The starting design is a 93-residue minibinder, built from four strands and two helices, against ribosomal silencing factor RsfS from Caldisericum exile. Structures and binding outcomes here are all computed, with no measured affinities behind them.

Target: MLLFWYNMSMKGKRLANFIVKVMEEKKGEDIKILDVKKLTIVTDYFVICTGNVSEHCDAISYEVEEKLKKKQITPISIDKGTDSSWIAMDYGSVIVHIMTEEKRKFYDLERIWEEVGPKITPKRKLKS

Starting design: NATFELEAPDGSKLEAAIVVDDGVIQVMVRLTDANGNPKSVFVYKPFKNGKPSKEDIEKVAEEVVKKLKKKFGDELEEIIEEAAEVIKEALAQ

The two are predicted to dock like this:
Amino acid sequence: MLLFWYNMSMKGKRLANFIVKVMEEKKGEDIKILDVKKLTIVTDYFVICTGNVSEHCDAISYEVEEKLKKKQITPISIDKGTDSSWIAMDYGSVIVHIMTEEKRKFYDLERIWEEVGPKITPKRKLKS
Amino acid sequence: NATFELEAPDGSKLEAAIVVDDGVIQVMVRLTDANGNPKSVFVYKPFKNGKPSKEDIEKVAEEVVKKLKKKFGDELEEIIEEAAEVIKEALAQ
Repeated sequence: MLLFWYNMSMKGKRLANFIVKVMEEKKGEDIKILDVKKLTIVTDYFVICTGNVSEHCDAISYEVEEKLKKKQITPISIDKGTDSSWIAMDYGSVIVHIMTEEKRKFYDLERIWEEVGPKITPKRKLKS
Repeated sequence: NATFELEAPDGSKLEAAIVVDDGVIQVMVRLTDANGNPKSVFVYKPFKNGKPSKEDIEKVAEEVVKKLKKKFGDELEEIIEEAAEVIKEALAQ
């Protein structure tokens, strides 16, 4: 088995598309892929969807995690923002954002990230 | 708005993106330890009156530190605290 080739093929856009399918199966709404490669060094894509209540957001997040675990892909981190109605899952080349509609409109990730160009700051070494 | 990196002498690295618009501060941070093990945190904070106050900025930085310390314990404290200072500098502009 060529584990190297398998792992390389499930990142970036392919990973984003797989996550979209899982979100659709769990009835996630308004699913969007946002390409952020030119905007930040942190990740390549956001995959954004809406859950109707916080419990639905949790269910979508759980299914994404379980389906990717079966592909031997685990998240770097899963984090909730300052409110339990929003979930961020870091998969390296893809960051998943699952929010209620109210939080999605308020945070407006699509507009803000599409309109803000990157301002790359030079590397900064710690002074010690 | 800024994106930046910090490197510590032990080889650990922090990558961050900061976005401020329409009454929301958004911060993403990924900290990778010297062994190459990454963890990330996300902080989103609404604010009022057109630009973030000093209190808003301090709270965002405090939340970033709190979340990073929860994931790393007592490790990497110097790079975590430096990240907090860079975040505050970027938001104060």

The binder's first strand pairs with the target's tail at R124 and L126. Its middle strands reach the target's helical residues around Y107 and W113, and its fourth lies against the target's sheet at D79, W86 and D90. Every swap below is in the binder.

## Candidate 1: F42K+E82S

F42 rests on target D79, W86, A88, D90 and I95, and E82 on target L126. Is F42K+E82S tolerated without losing affinity?

Prediction: No, affinity drops. The binder no longer has a reliable modelled placement. Losing a well-surrounded aromatic ring is a plausible cause, but the two swaps cannot be separated.

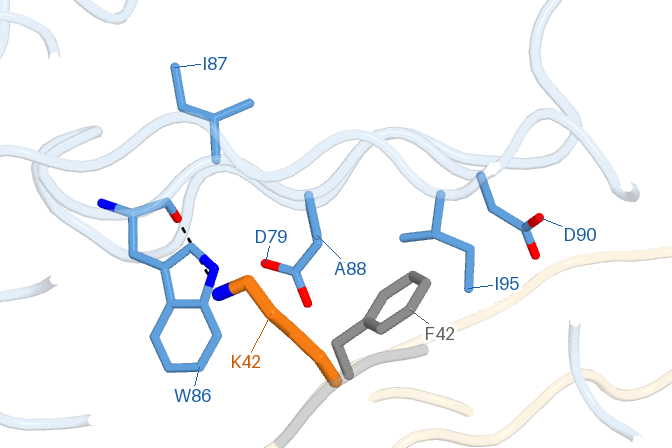
F42K beside target D79, W86, A88 and I95, with the old side chain gray, the new one orange and target residues blue. In every panel, a dashed line is a polar contact in that particular model; the text goes by what most predictions agree on, which may be fewer bonds.

## Candidate 2: Q26F

Q26, in strand 3, hydrogen-bonds to target W113 and the backbone of Y107. Does Q26F retain, exceed or fall short of the starting design's binding?

Prediction: It retains it. Phenylalanine packs against target W113, perhaps making up for the lost hydrogen bonds.

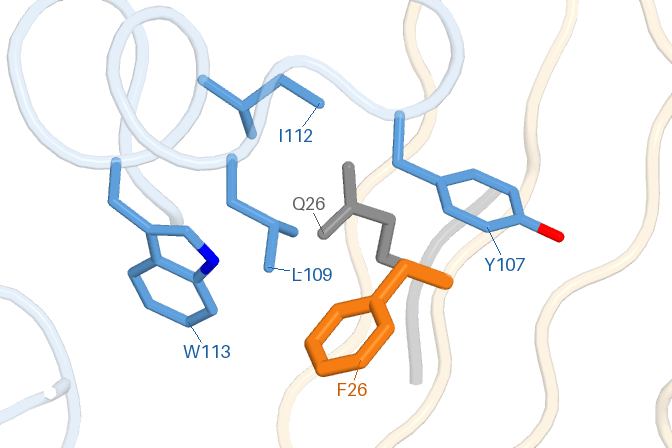
Q26F with target Y107, I112 and W113.

## Candidate 3: A2Q

A2, in strand 1, only grazes target K119 and T121. Should A2Q be a priority to make?

Prediction: No particular reason; binding is unchanged. Glutamine finds no lasting partner, so this position probably contributes little.

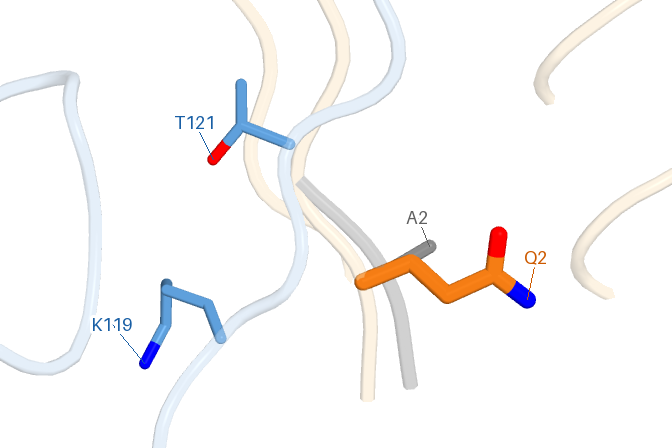
A2Q with target K119 and T121.

## Candidate 4: Y44R

Y44, in strand 4, leans on target W86 and Y107. Is Y44R an improvement or a regression?

Prediction: An improvement in binding, making this the best design so far. Arginine keeps the W86 contact and adds a salt bridge to target D79. Its long, positively charged side chain likely suits a spot where an aromatic ring and an acid sit together. Nearby, binder Q26 shifts onto target W86.

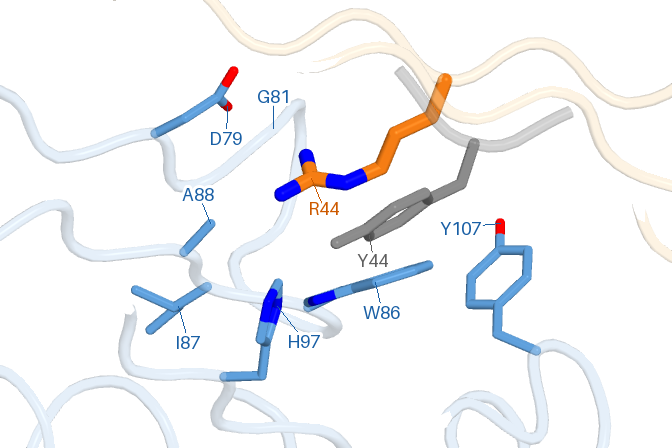
Y44R with target D79, W86 and Y107.

## Candidate 5: T3Y

T3, in strand 1, now hydrogen-bonds to target T40 and the backbone of I41, and touches T121. Can affinity survive T3Y?

Prediction: No, it falls sharply. Tyrosine packs on target I41 and makes backbone bonds to the tail, but loses both of threonine's hydrogen bonds to the T40 loop. The ring is probably too large to put a hydroxyl in the same place.

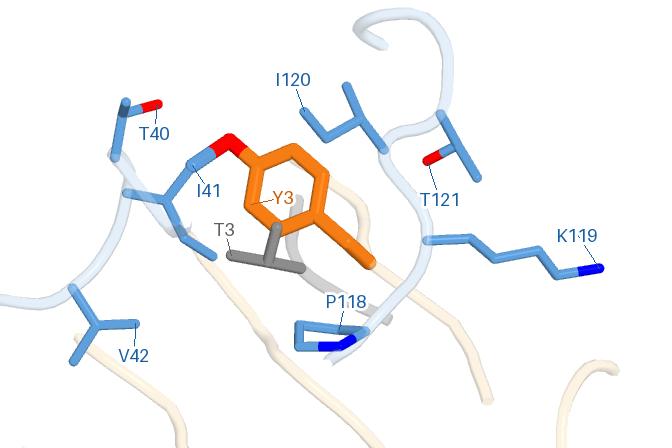
T3Y with target T40, I41, K119 and T121.

## Candidate 6: D21L+R44L

D21, in strand 2, pairs with target R111 and touches I112, while R44 engages target D79 and W86. Does D21L+R44L match, beat or trail the best design so far?

Prediction: It trails in binding. L21 packs on target I112 and V116, and L44 on target W86 and Y107. These greasy contacts apparently fail to replace two salt bridges, though either swap could be responsible.

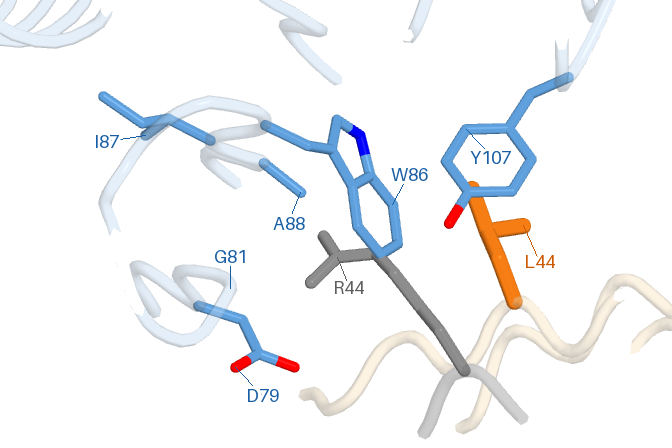
R44L with target D79, W86 and Y107.

## Candidate 7: M28L

M28, in strand 3, sits against target V42 and I95. Does M28L deserve priority?

Prediction: No, binding falls. Leucine touches the same pair, but binder A17 and Q26 lose their contacts with target V42 and W86. The branched side chain may fit less easily than flexible methionine.

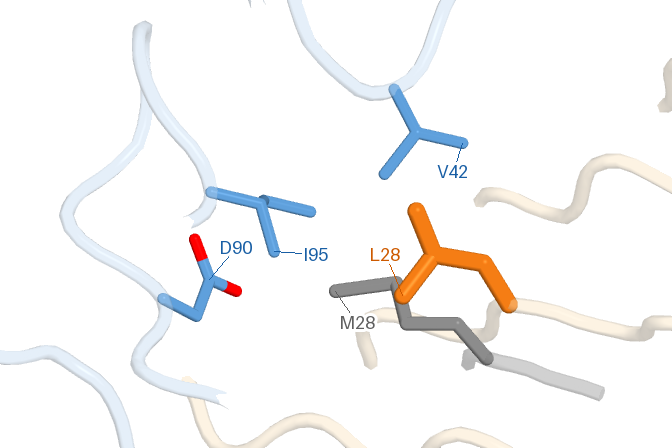
M28L with target V42, D90 and I95.

## Candidate 8: K67H

K67, in helix 1, forms a salt bridge with target D79. Is K67H a step forward or back?

Prediction: A step back in binding. Histidine holds no steady contact, probably because it is shorter and mostly uncharged. Binder F42 also slips off target D79 and D90.

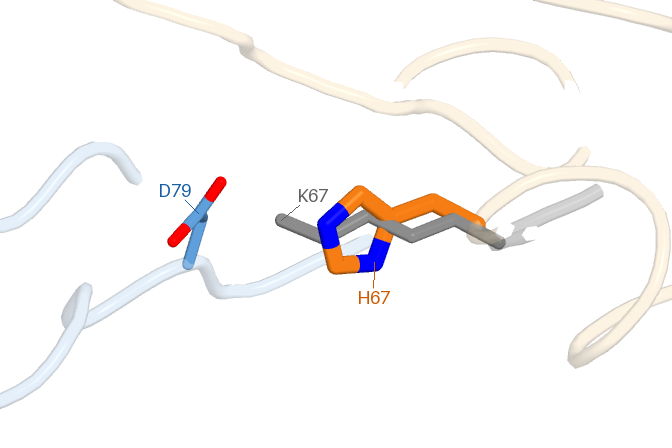
K67H with target D79.

## Candidate 9: V86E

Binder V86, in helix 2, touches target R124. Is V86E tolerated?

Prediction: Yes, with affinity unchanged. Glutamate keeps the contact and adds a salt bridge to R124. That may be redundant, since binder E89 already offers this arginine an acid. The swap is not kept.

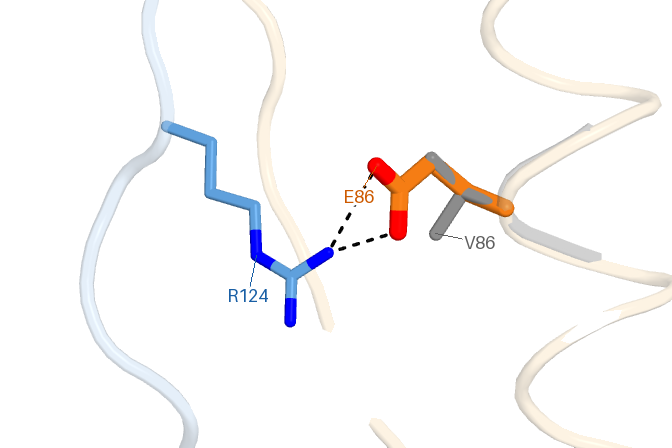
V86E with target R124.

## Candidate 10: E7F+R44Y

E7, in strand 1, pairs through its backbone with target L126, and R44 contacts target D79 and W86. Does E7F+R44Y hold, raise or lower binding?

Prediction: It lowers it. F7 keeps the backbone pairing and touches target K123, while Y44 returns to target W86 and Y107 without the salt bridge. Undoing candidate 4 could account for the loss, leaving the effect of E7F unknown.

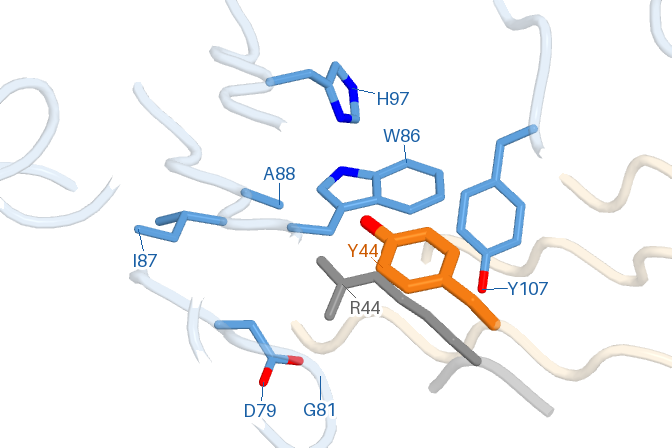
R44Y with target D79, W86 and Y107.

## Candidate 11: E15K+D22N

E15, in strand 2, lies against target I41, and loop residue D22 brushes target F106. Is E15K+D22N worth prioritizing?

Prediction: Not especially; binding stays level. K15 still touches I41, and N22 packs on F106 and hydrogen-bonds to its backbone. Binder K13 also ends up near target K123, where repulsion might offset any gain.

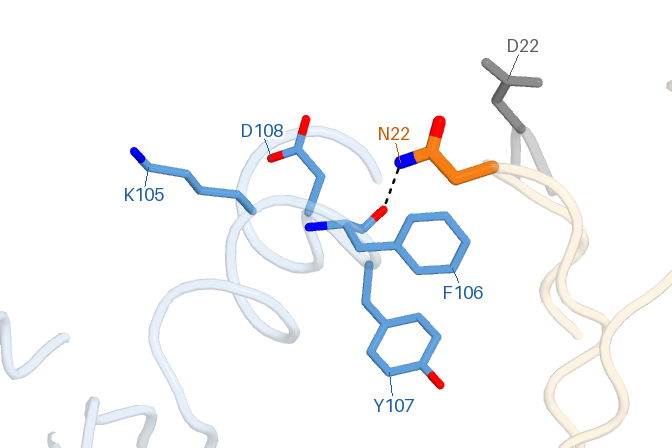
D22N with target F106 and Y107.

## Candidate 12: K39P+E89Q

K39, in strand 4, hardly reaches target I76, while E89, in helix 2, forms a salt bridge with target R124. Is K39P+E89Q an improvement or a regression?

Prediction: A large regression in binding, with no dependable pose. Proline lacks a backbone NH and may distort the strand, and glutamine removes a charge pair. Either or both could be the cause.

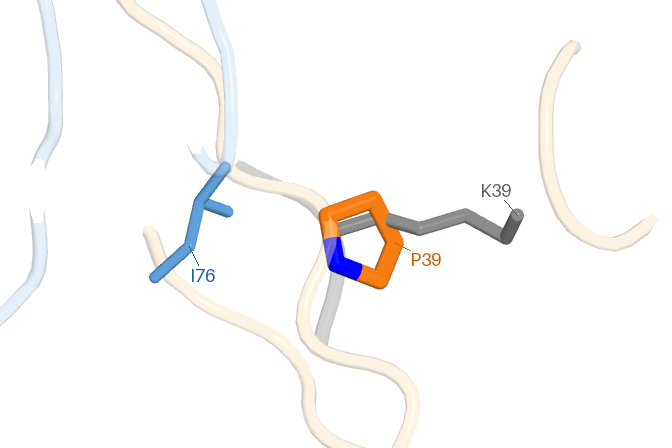
K39P near target I76, with the variant laid onto the earlier design's pose.

## Candidate 13: D22A

D22 has only glancing contact with target F106. Does affinity withstand D22A?

Prediction: Yes, it is unchanged. Alanine is just as marginal a contact, suggesting that this loop side chain does little in the current pose.

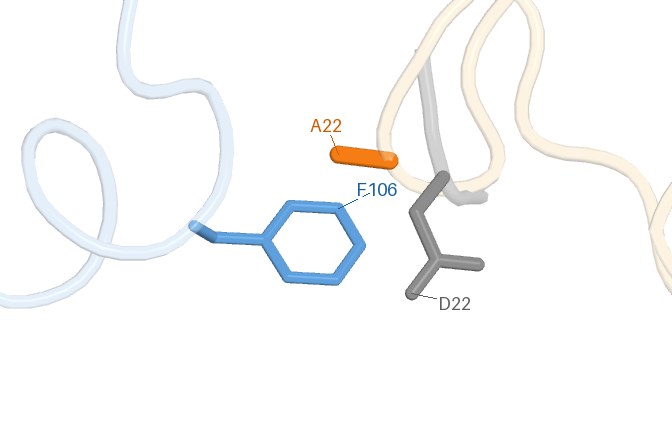
D22A with target F106.

## Candidate 14: D21A+Q26F

D21 still pairs with target R111 and touches I112, and Q26 rests on target W86. Does D21A+Q26F retain, exceed or fall short of the binding of the best design so far?

Prediction: It exceeds it, and both swaps carry forward. A21 only skims target Y107 and I112, while F26 packs on target W86 and H97. An aromatic ring plausibly suits those ringed neighbours. Q26F alone was neutral, but that was before Y44R, so neither swap can claim the gain.

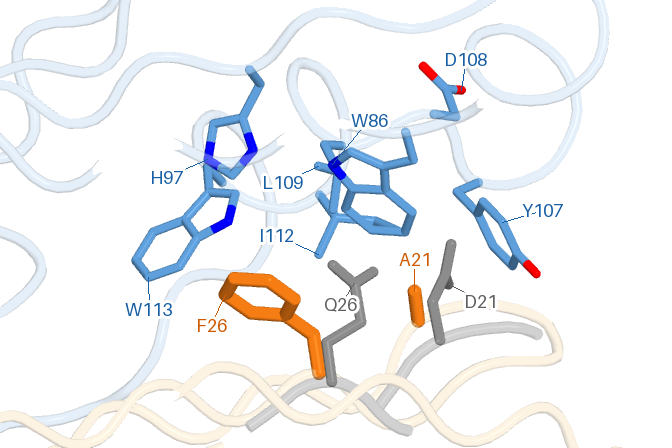
D21A+Q26F with target W86, H97, Y107 and I112.

## Candidate 15: A17D

A17, in strand 2, touches target V42. Should A17D move up the list to make?

Prediction: Yes, binding rises, and this becomes the best design so far. Aspartate still touches V42, and binder F4 gains a contact with target T121. These small changes do not really explain the improvement.

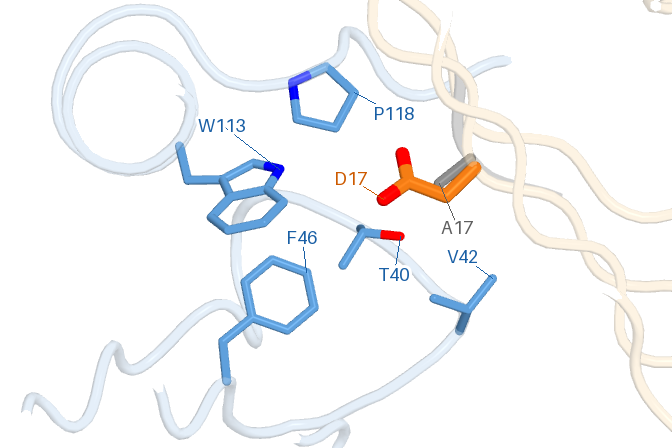
A17D with target T40, V42 and F46.

## Candidate 16: R44L

R44 now packs on target D79 and W86, with a salt bridge to the first and a hydrogen bond to the backbone of the second. Is R44L alone an advance or a setback?

Prediction: A major setback for binding. Leucine touches target W86 and Y107 but can make neither polar bond. Binder N1 and T3 also lose bonds to target K119 and T40, suggesting that arginine helps position the whole binder.

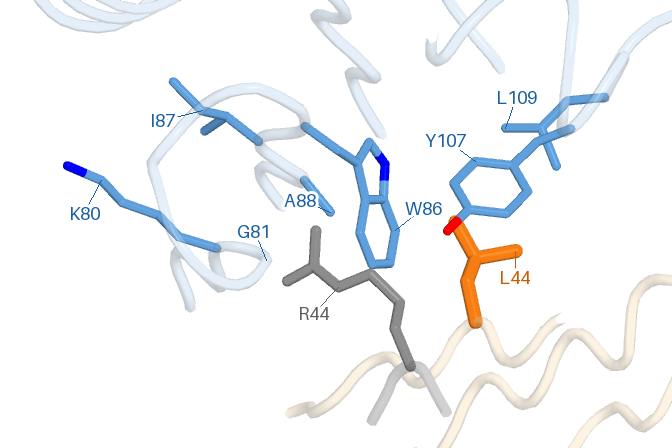
R44L with target W86, A88 and Y107.

## Candidate 17: A21E

A21 now sits against target L109. Is A21E tolerated without losing affinity?

Prediction: No, affinity is lost. Glutamate forms a salt bridge with target R111 and touches I112, but binder V24 comes off target W86. Reaching R111 from here may cost more in packing than it returns.

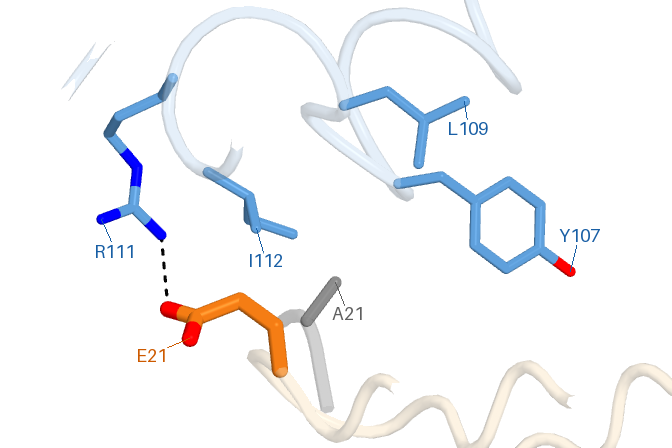
A21E with target L109, R111 and I112.

## Candidate 18: D22G+R44Q

D22 now forms a salt bridge with target R111, and R44 holds target D79 and W86. Does D22G+R44Q match, beat or trail the best design so far?

Prediction: It trails far behind in binding. G22 just brushes target F106, and Q44 settles on target W86 and Y107. Both salt bridges vanish. The result fits the other losses of R44, though glycine may contribute too.

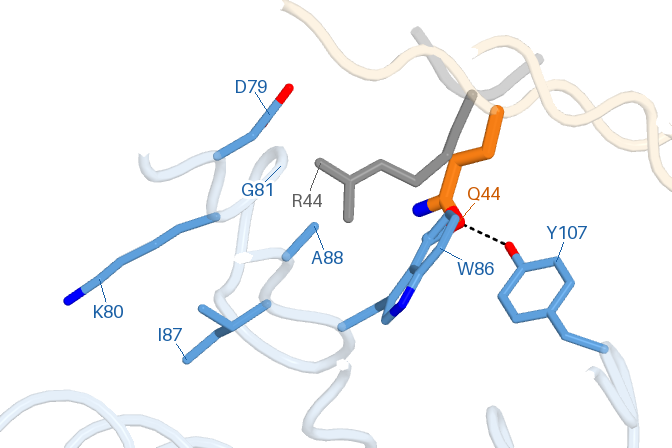
R44Q with target D79, W86 and Y107.

## What this target wants

The best design overall is candidate 15, which carries A17D+D21A+Q26F+Y44R. It has a confidently modelled interface and is predicted to bind far better than the start.

Final design: NATFELEAPDGSKLEADIVVADGVIFVMVRLTDANGNPKSVFVRKPFKNGKPSKEDIEKVAEEVVKKLKKKFGDELEEIIEEAAEVIKEALAQ

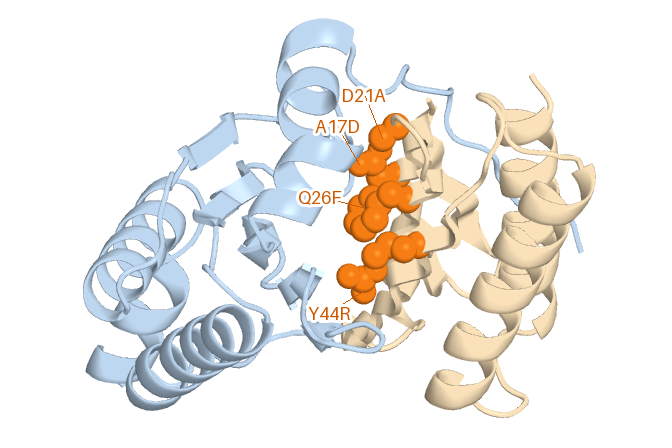
The final complex, with the target pale blue, the binder pale orange and side chains that differ from the start as orange spheres.

Most clearly, the predictions favor positive charge facing target D79: arginine at binder position 44, which also packs on target W86, and lysine at 67. Around them, they favor flexible methionine at 28 against target V42 and I95, and phenylalanine at 26 and 42, though the case for those two rests on paired swaps.

At the target's tail and T40 loop, they favor a small hydrogen-bonding threonine at binder position 3. The modelled interface also relies on strand 1's backbone pairing and on helix 2 acids facing target R124. In the binder's second strand, alanine is preferred to glutamate at 21, and aspartate to alanine at 17, the latter for unclear reasons.

The predictions argue against a neutral residue at binder position 44, a bulky ring at 3, leucine at 28 and histidine at 67, with proline at 39 also suspect. Extra salt bridges are no guarantee: those made from binder positions 86 and 21 bring no predicted gain.